# Nanobody edits against a bacterial TIGR00725 family protein

The nanobody covers a largely helical surface of a bacterial TIGR00725 family protein, where hydrophobic side chains lie beside loops bearing arginine and lysine.

Target sequence: MSESSDINKKTSASSACPVAERSGASFAVKSLDSLKIIAVLGGRECDSETYQNAYKVGKEIASRGGILICGGRTGVMEAACKGAVEEGGLTIGILPGNDISNANPYVKIPVPTGIGIARNSIIVRTCSAAIAISGKYGTLSEIAYCFQVGKPVCSLGSWKIDGLKQVSTPEEAVEFAFNLAKYATKVQRNNENL

Starting nanobody: QLQLQESGPGLVKPSETLSLTCTVSGGSSTATEIIRGWIRQPPGKGLEWIGHIDSSGRTYYNPSLENRVTISVDTSKNQFSLKLSSVTAADTAVYYCARADYIYSEDKDEEKDYRGQGTLVTVSS

This is the structural model for those sequences.
């Protein structure tokens, strides 16, 4: 469906990539500093309340111009991708297998890796900030990657551990992620100059 | 189905090293990848993540503990261990081992999580 850029917010047949959406009349494509890639971490299964929270998180990320990145599978990942896509946002799925056949239907950019759970390091290193929603030990390992590389991460009904910011609502989670994404970008640039 | 059991001394003196072993029993696993880890719960507090080790041997530690923690695997004994050095009374907790198994094959894409029953370790003179 090449003309079904209906995933984009209105009927404008603009480019599908939010980062390049204003290439015609603007001075330049937005810099990497202004690009916010927000990871959603969570399990392949979830109850209806968790699904609603993940969906709202995805929608809020997209409404604020962010790009959603996740493991591309079911449950929390699918709910968040659905929310983002229905709000006209872009979703990246970093998949564990060798092809894209297991991507949930709301992943717009599926990236097969063939490296299984090790793909979590790609998700974490790519994102500006992360939101953990529910989840089991696999989600905890993604949270651990965030701690190790210094990526901001909060918990929305996920693990309650020391050093992990707890939030109560999807809106609070996204507000945290966007606020801390600005700070993390500055620290990253300073370290690269050393 | 796999079962995890923590073992080790229940009492450790301050400044010494806390050493625990997790023994895995109850069958074989077809997992492609395995993550093995430790969590703890101090009295009256929430769970605290300690760290984990992946199938490649890479370790990931809670930053608040990383200078004192070592996690290792002995596959020949189907065991993995925790060492926490220079303990204080603040390290008194129930310690749990945990494991996540990932199965990736042509027809399967599964995750199975396991956690032990927990063992109390008291740091006291």
């Amino acid at each position: 469906m090449s003309e079904s850029s209906d995933i984009n917010k209105k009927t404008s047949a603009s480019s599908a990539c939010p980062v390049a959406e204003r290439s015609g009349a603007s001075f330049a494509v937005k810099s990497l500093d202004s690009l916010k890639i927000i990871a959603v971490l969570g399990g392949r299964e979830c109850d209806s309340e968790t699904y609603q929270n993940a969906y709202k998180v995805g929608k809020e990320i997209a409404s604020r111009g962010g790009i959603l990145i996740c493991g591309g599978r079911t449950g929390v990942m699918e709910a968040a991708c659905k929310g983002a896509v229905e709000e006209g946002g872009l979703t990246i799925g970093i998949l564990p297998g060798n092809d894209i056949s297991n991507a949930n239907p709301y992943v717009k950019i599926p990236v097969p890796t063939g490296i299984g759970i090790a793909r979590n390091s790609i998700i974490v290193r790519t994102c500006s900030a992360a939101i953990a929603i529910s989840g089991k030990y696999g989600t905890l390992s993604e949270i651990a990657y965030c701690f190790q590389v210094g990526k901001p991460v909060c918990s929305l009904g996920s693990w309650k551990i020391d050093g992990l910011k707890q939030v109560s609502t999807p809106e609070e989670a996204v507000e945290f992620a966007f606020n801390l994404a600005k700070y993390a970008t500055k620290v990253q640039r300073n370290n690269e100059n050393l | 189905q796999l079962q995890l059991q923590e073992s080790g001394p229940g009492l450790v003196k301050p400044s010494e090293t806390l050493s625990l072993t997790c023994t895995v029993s109850g069958g074989s696993s077809t997992a492609t990848e395995i993550i093995r880890g430790w969590i703890r719960q101090p009295p009256g507090k929430g769970l605290e993540w300690i760290g984990h080790i992946d199938s490649s041997g890479r370790t990931y530690y809670n930053p608040s503990l990383e200078n004192r923690v070592t996690i290792s695997v002995d596959t020949s004994k189907n065991q993995f261990s925790l060492k926490l050095s220079s303990v204080t009374a603040a390290d008194t907790a129930v310690y749990y081992c945990a494991r996540a198994d990932y199965i990736y094959s042509e027809d399967k894409d599964e995750e199975k999580d396991y956690r032990g029953q927990g063992t109390l370790v008291t740091v006291s003179s």

All structures and binding effects here are computed, so experiments might show otherwise. Numbering is sequential along each chain. Residues are the binder's unless labelled as the target's, and each candidate derives from the template, the best design so far.

1. This candidate has isoleucine in place of His52, leucine for Arg58 and alanine for Tyr102. His52 in CDR2 meets target Ser141, Tyr102 in CDR3 meets target Ile117, and Arg58 has no steady partner. Predicted engagement wanes. Ile52 adds target Ala144, but Glu33 loses its hydrogen bond to the target's Ile117 backbone, perhaps because alanine supports that region less well than a ring.

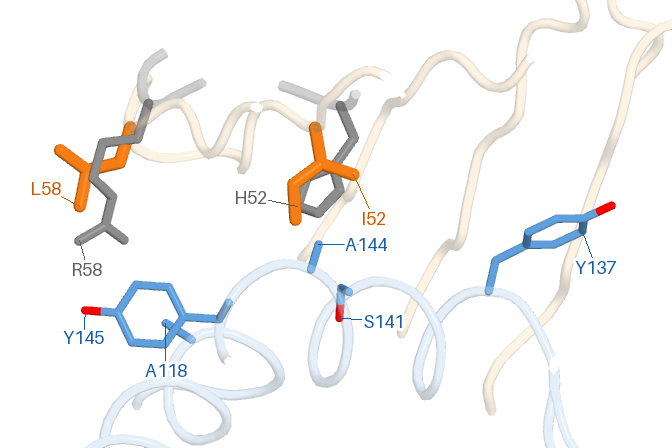
Isoleucine for His52 and leucine for Arg58 (old gray, new orange), with target Ser141 and Ala144 in blue. In every panel, a dashed line is a polar contact in that particular model; only those that persist from model to model count as bonds in the text.

2. Valine replaces Glu33, methionine Tyr102, isoleucine Tyr104 and tyrosine Asp113. The first three old residues cover target Pro96, Gly116 and Ile117, while Asp113 hydrogen-bonds to the target's Tyr137 backbone. Predicted affinity is severely compromised. No reliable binding geometry emerges, plausibly because backbone bonds and aromatic packing are removed together.

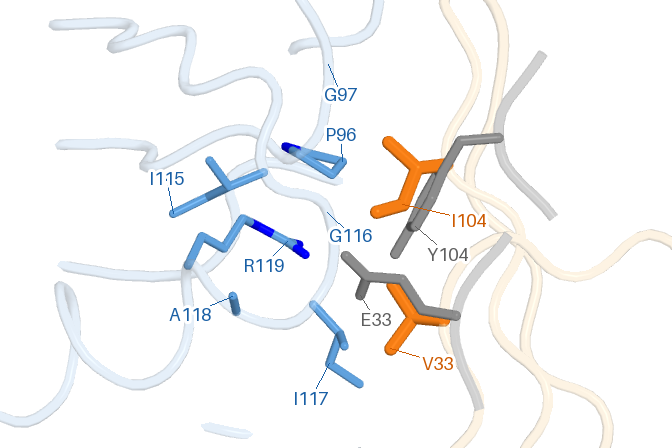
Isoleucine for Tyr104 and valine for Glu33, laid onto the template's pose beside target Pro96 and Ile117.

3. Leucine in place of Glu33 and isoleucine for Tyr102 alter the neighbours of target Ile117, while glycine replaces Thr59, which grazes target Gln148. The candidate is expected to bind far worse. Its placement is uncertain, though leucine's inability to hydrogen-bond like glutamate may contribute.

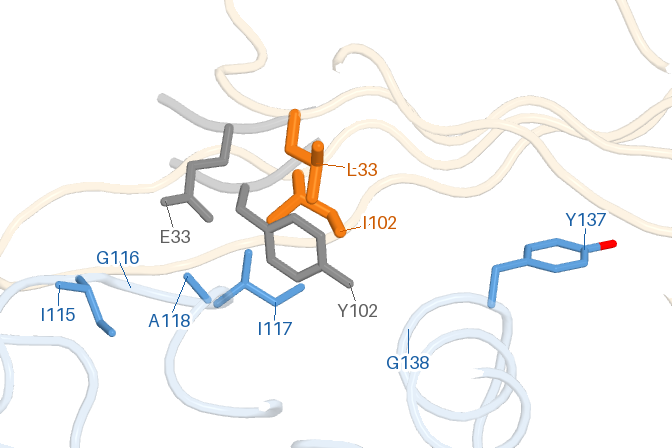
Leucine for Glu33 and isoleucine for Tyr102, with target Gly116 and Ile117.

4. Arginine replaces both Gly37 and Tyr104, valine Arg58 and leucine Ala100. Only Ala100, against target Tyr137, and Tyr104, against target Pro96 and Gly116, have steady contacts. The modelled interface is much less stable. No dependable pose results, and the added bulk at 37 and 100 may be hard to accommodate.

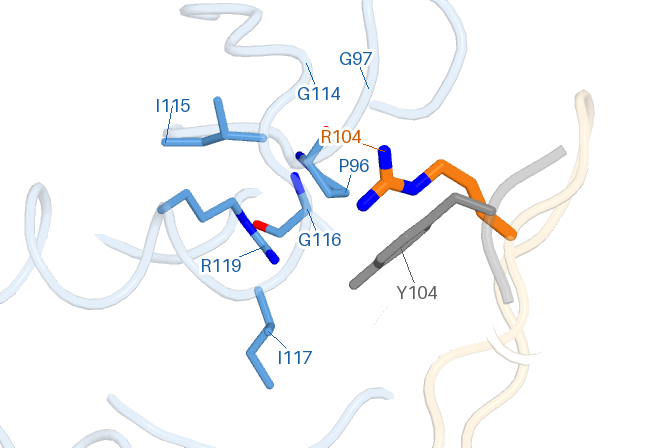
Arginine for Tyr104, superposed on the template's pose near target Pro96 and Arg119.

5. Aspartate in place of Glu33 shortens the acid bonded to target Ile117. With it come glutamine for Arg36, lysine for Arg58 and proline for Thr59, at sites with little or no contact. The set is predicted to be roughly binding-neutral, and the template stays. Asp33 gives up target Gly116 but retains the backbone bond, which may matter more.

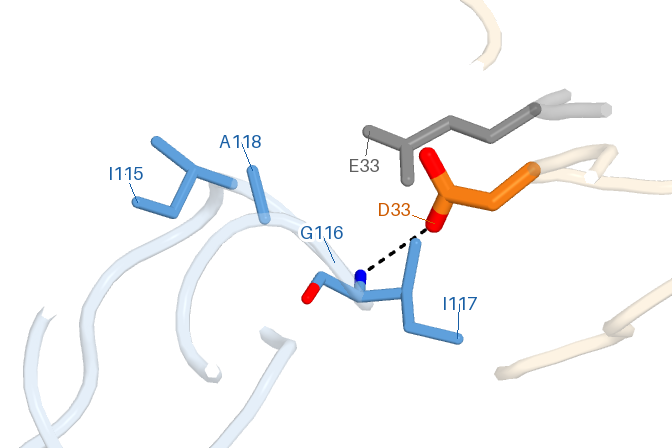
Aspartate for Glu33, with target Gly116 and Ile117.

6. Aspartate replaces Glu33 and phenylalanine Tyr102, both against target Ile117, while tyrosine replaces the unengaged Asp54. Interaction is predicted to be favoured, and this becomes the template. Phe102 reaches target Gly138 as well, Tyr54 brushes target Ile117 and Ser141, and Glu111 settles against target Lys136. More hydrophobic cover around target Ile117 could explain the gain, though no edit is isolated.

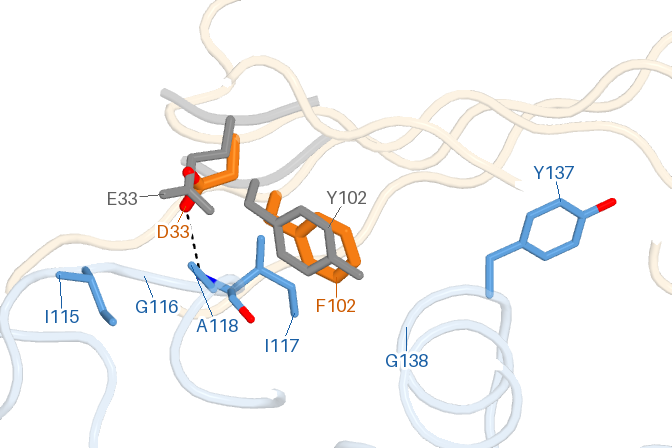
Aspartate for Glu33 and phenylalanine for Tyr102, with target Ile117 and Gly138.

7. Phenylalanine replaces Tyr61, asparagine Asp109, serine Asp113 and tryptophan Tyr114. Tyr61 makes a backbone hydrogen bond to target Gln148, Asp109 pairs with target Arg44 and Arg73, and Asp113 bonds to target Tyr137, which Tyr114 grazes. Modelled engagement weakens. The Asp109 salt bridges disappear, as do the bonds from 61 and 113, suggesting that neutral residues serve this basic patch poorly.

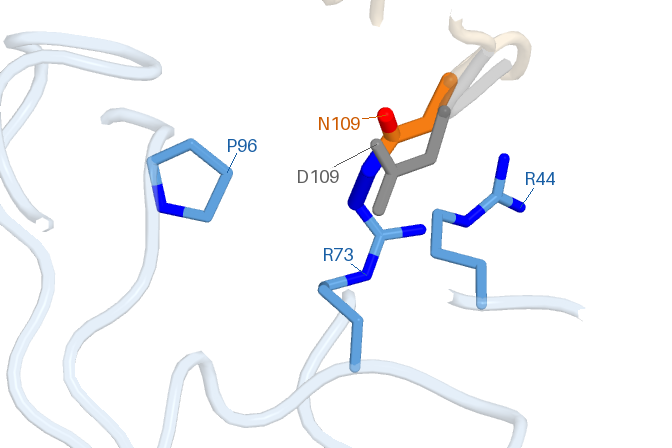
Asparagine for Asp109, with target Arg44 and Arg73.

8. Phenylalanine goes in place of both Tyr60 and Tyr61, which contact target Gln148, and valine in place of Phe102, over target Ile117 and Gly138. Computed affinity is compromised. Phe60 preserves its packing, but Phe61 loses contact and Val102 only skims target Arg44 and Ile117, probably being too short to fill the ring's space.

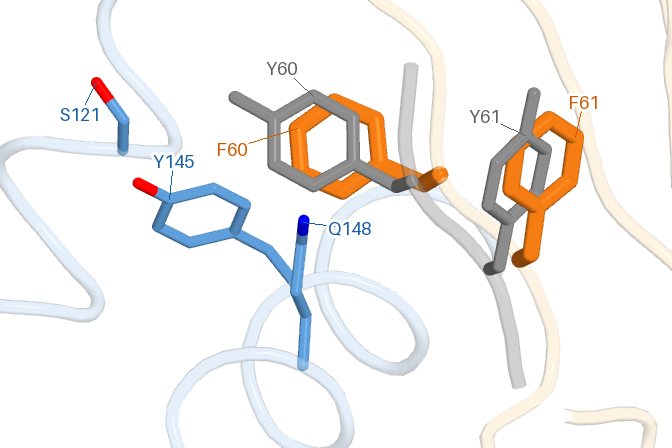
Phenylalanine for Tyr60 and Tyr61, with target Tyr145 and Gln148.

9. Leucine replaces the free Arg58, lysine Ala100, phenylalanine Tyr104 and arginine Tyr114. Ala100 and Tyr114 lightly touch target Tyr137, and Tyr104 lies on target Pro96 and Gly116. Binding is predicted to be far worse. No convincing pose remains, possibly because the new positive charges oppose the target's basic loops.

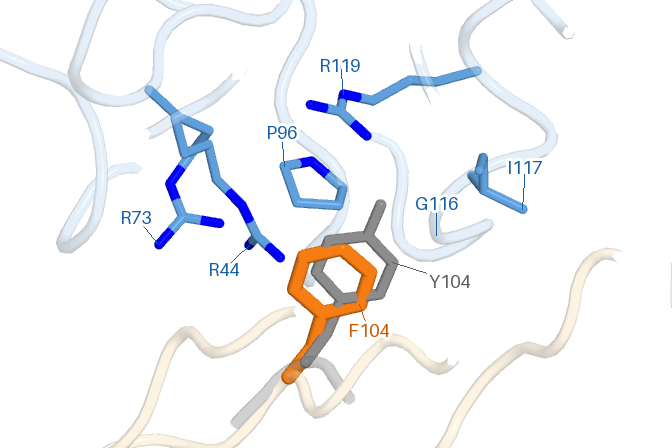
Phenylalanine for Tyr104, with target Pro96 and Gly116.

10. Serine replaces Ala100 and arginine Tyr114 beside target Tyr137, histidine replaces Tyr104 on target Pro96 and Gly116, and isoleucine replaces Glu106, which grazes target Asn102. The computed interface is far less stable. His104 keeps only target Pro96, Asp113 releases target Tyr137, and Tyr61 loses its backbone bond. CDR3 seems to loosen at several points.

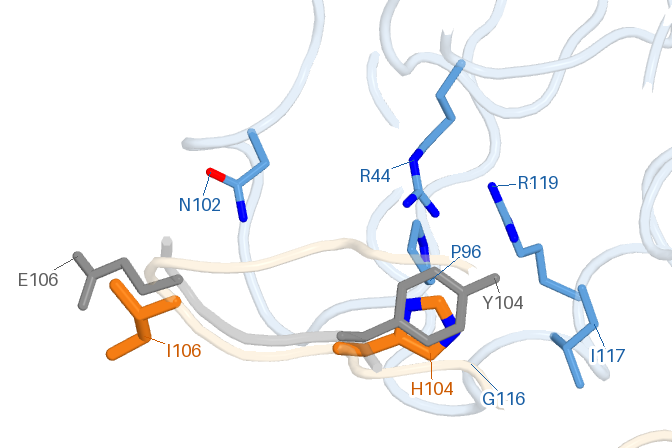
Histidine for Tyr104 and isoleucine for Glu106, with target Pro96 and Asn102.

11. Isoleucine goes in place of Tyr60, which rests on target Tyr145 and Gln148. Serine for Glu106, lysine for Glu110 and isoleucine for Lys112 change CDR3 sites with marginal contact or none. The set is a predicted gain for binding and is carried into the template. Ile60 keeps the same partners, Tyr54 gains target Tyr145 and Ile35 gains target Ile117, although Tyr61 loses its bond and Arg58 nears target Arg125, a like charge. CDR2 may seat better, but the edits' shares cannot be separated.

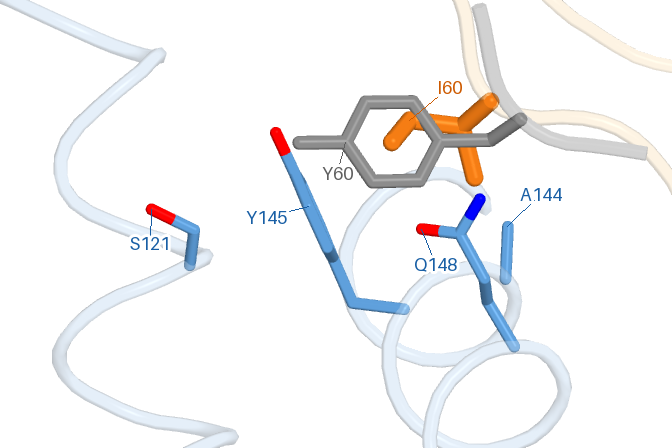
Isoleucine for Tyr60, with target Tyr145 and Gln148.

12. Glycine replaces Asp33, bonded to target Ile117; glutamine replaces His52, on target Ser141; and methionine replaces Ile60, on target Tyr145 and Gln148. Interaction is expected to be strongly disfavoured. Met60 adds target Ala144, but Gly33 disengages and Gln52 touches only faintly, losses that probably outweigh it.

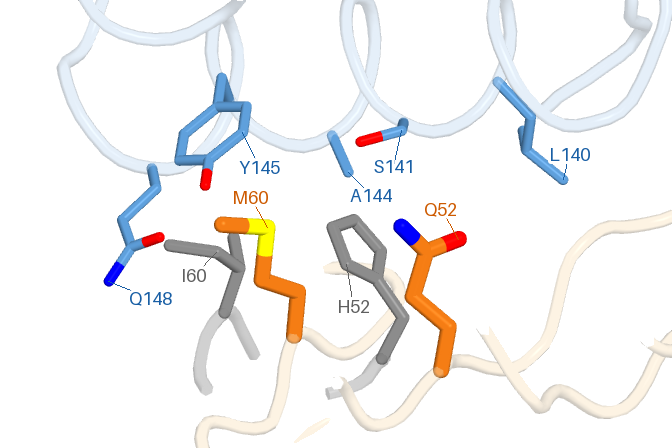
Methionine for Ile60 and glutamine for His52, with target Ser141, Ala144 and Tyr145.

13. Glutamate for Asp33, aspartate for Tyr54 and tyrosine for both Ile60 and Phe102 restore the starting residues around target Ile117 and Tyr145. Predicted engagement falls sharply. The pose shifts, Asp54 makes only glancing contact, and Tyr104 leaves target Pro96 and Gly116. Apparently the retained edits at 106, 110 and 112 cannot sustain the gain alone.

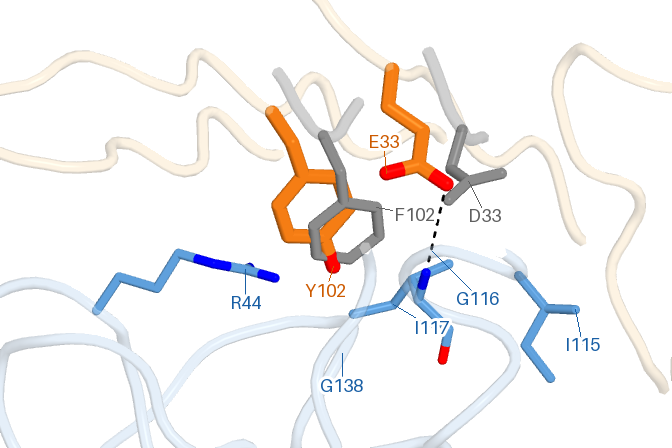
Tyrosine for Phe102 and glutamate for Asp33, with target Arg44, Gly116 and Ile117.

14. Aspartate replaces Arg99 and Tyr114, both grazing target Tyr137, and glycine replaces the unengaged Asp107. Leucine replaces Phe102, which now spans target Arg44, Ile117 and Gly138. Modelled affinity is badly compromised. Without a trustworthy pose, contacts cannot explain this, though CDR3 may lose its shape.

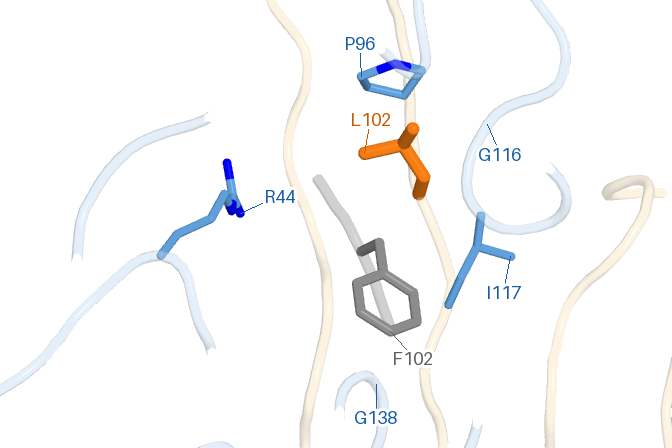
Leucine for Phe102, with target Arg44, Ile117 and Gly138.

15. Threonine replaces His52, on target Ser141, while asparagine for Tyr54, tryptophan for Phe102 and methionine for Tyr104 alter the aromatics around target Ile117. The candidate is predicted to bind much worse. Thr52 holds its contact, but Asn54 disengages, Met104 keeps only target Pro96, and Glu111 loses its salt bridge to target Arg44. Trp102 takes up target Pro96 and Gly116, perhaps being too large for phenylalanine's niche.

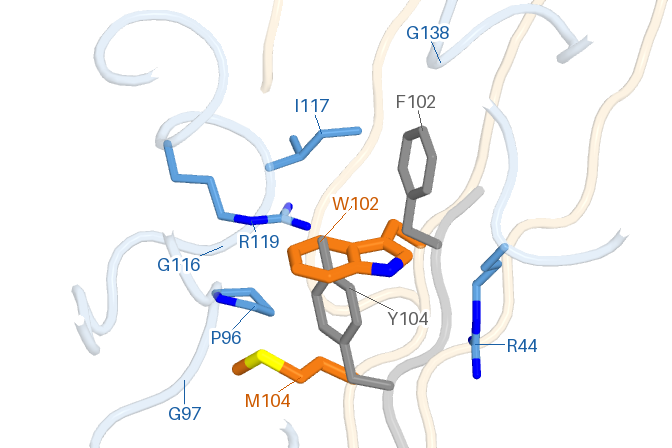
Tryptophan for Phe102 and methionine for Tyr104, with target Pro96, Gly116 and Ile117.

16. Isoleucine replaces Tyr54, on target Ile117 and Tyr145; valine replaces Ala100 and glutamate Asp113, both on target Tyr137; and arginine replaces Ser106, near target Asn102. The predicted interface is much less stable. Ile54 trades target Tyr145 for Ala118, while the other edited sites keep their partners. Tyr104 and Leu47 lose hydrogen bonds to the target backbone, suggesting wider disturbance.

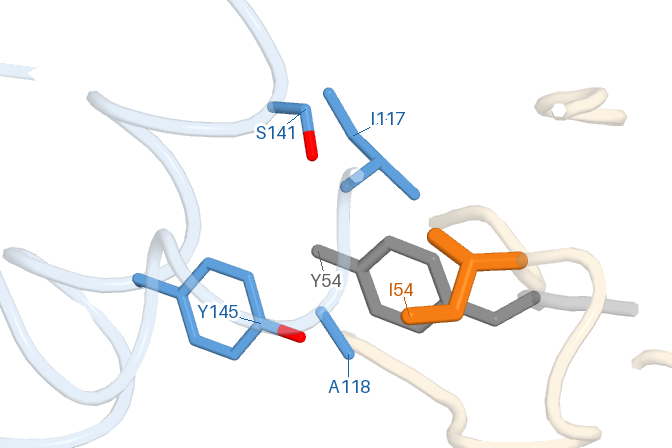
Isoleucine for Tyr54, with target Ile117, Ala118 and Tyr145.

17. Valine replaces Ile35, on target Ile117; leucine replaces Tyr54, between target Ile117 and Tyr145; and glutamate replaces Asp113, on target Lys136 and Tyr137. The set is a large computed loss for binding. Val35 and Glu113 keep those contacts, but Leu54 merely brushes target Tyr145 and Glu111 loses its salt bridge. Either the missing ring or the longer acid could be responsible, here and in the previous candidate.

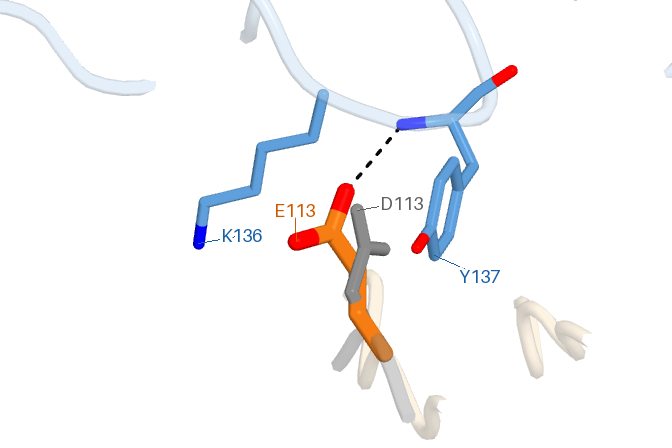
Glutamate for Asp113, with target Lys136 and Tyr137.

The best design is candidate 11, predicted to bind far better than the start and with a confidently modelled interface. It carries Asp33, Tyr54, Ile60, Phe102, Ser106, Lys110 and Ile112.

Final nanobody: QLQLQESGPGLVKPSETLSLTCTVSGGSSTATDIIRGWIRQPPGKGLEWIGHIYSSGRTIYNPSLENRVTISVDTSKNQFSLKLSSVTAADTAVYYCARADFIYSSDKDKEIDYRGQGTLVTVSS

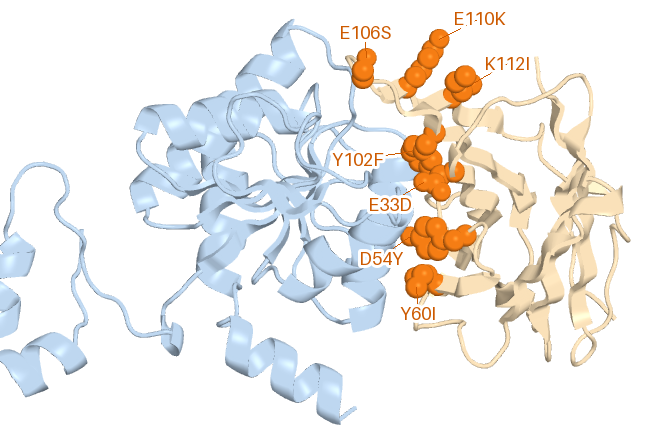
The final complex, with the target pale blue, the binder pale orange and side chains differing from the start as orange spheres.

The predictions favour enclosing target Ile117 with Ile35, Tyr54 and Phe102, while an acid at 33 and Tyr104 hydrogen-bond to its backbone. Trp49, His52, Ile60 and Pro63 cover the target helix from Leu140 to Gln148. Asp109 and Glu111 supply negative charge at the target's Arg44 and Arg73 patch, and Asp113 bonds to the backbone of target Tyr137, against which the small Ala98 and Ala100 fit.

Because the edits come in groups, individual cautions are inferences. The predictions disfavour removing the acids at 33, 109 and 113, replacing the tyrosines at 54 and 104, putting aliphatic residues or tryptophan at 102, and enlarging Ala100.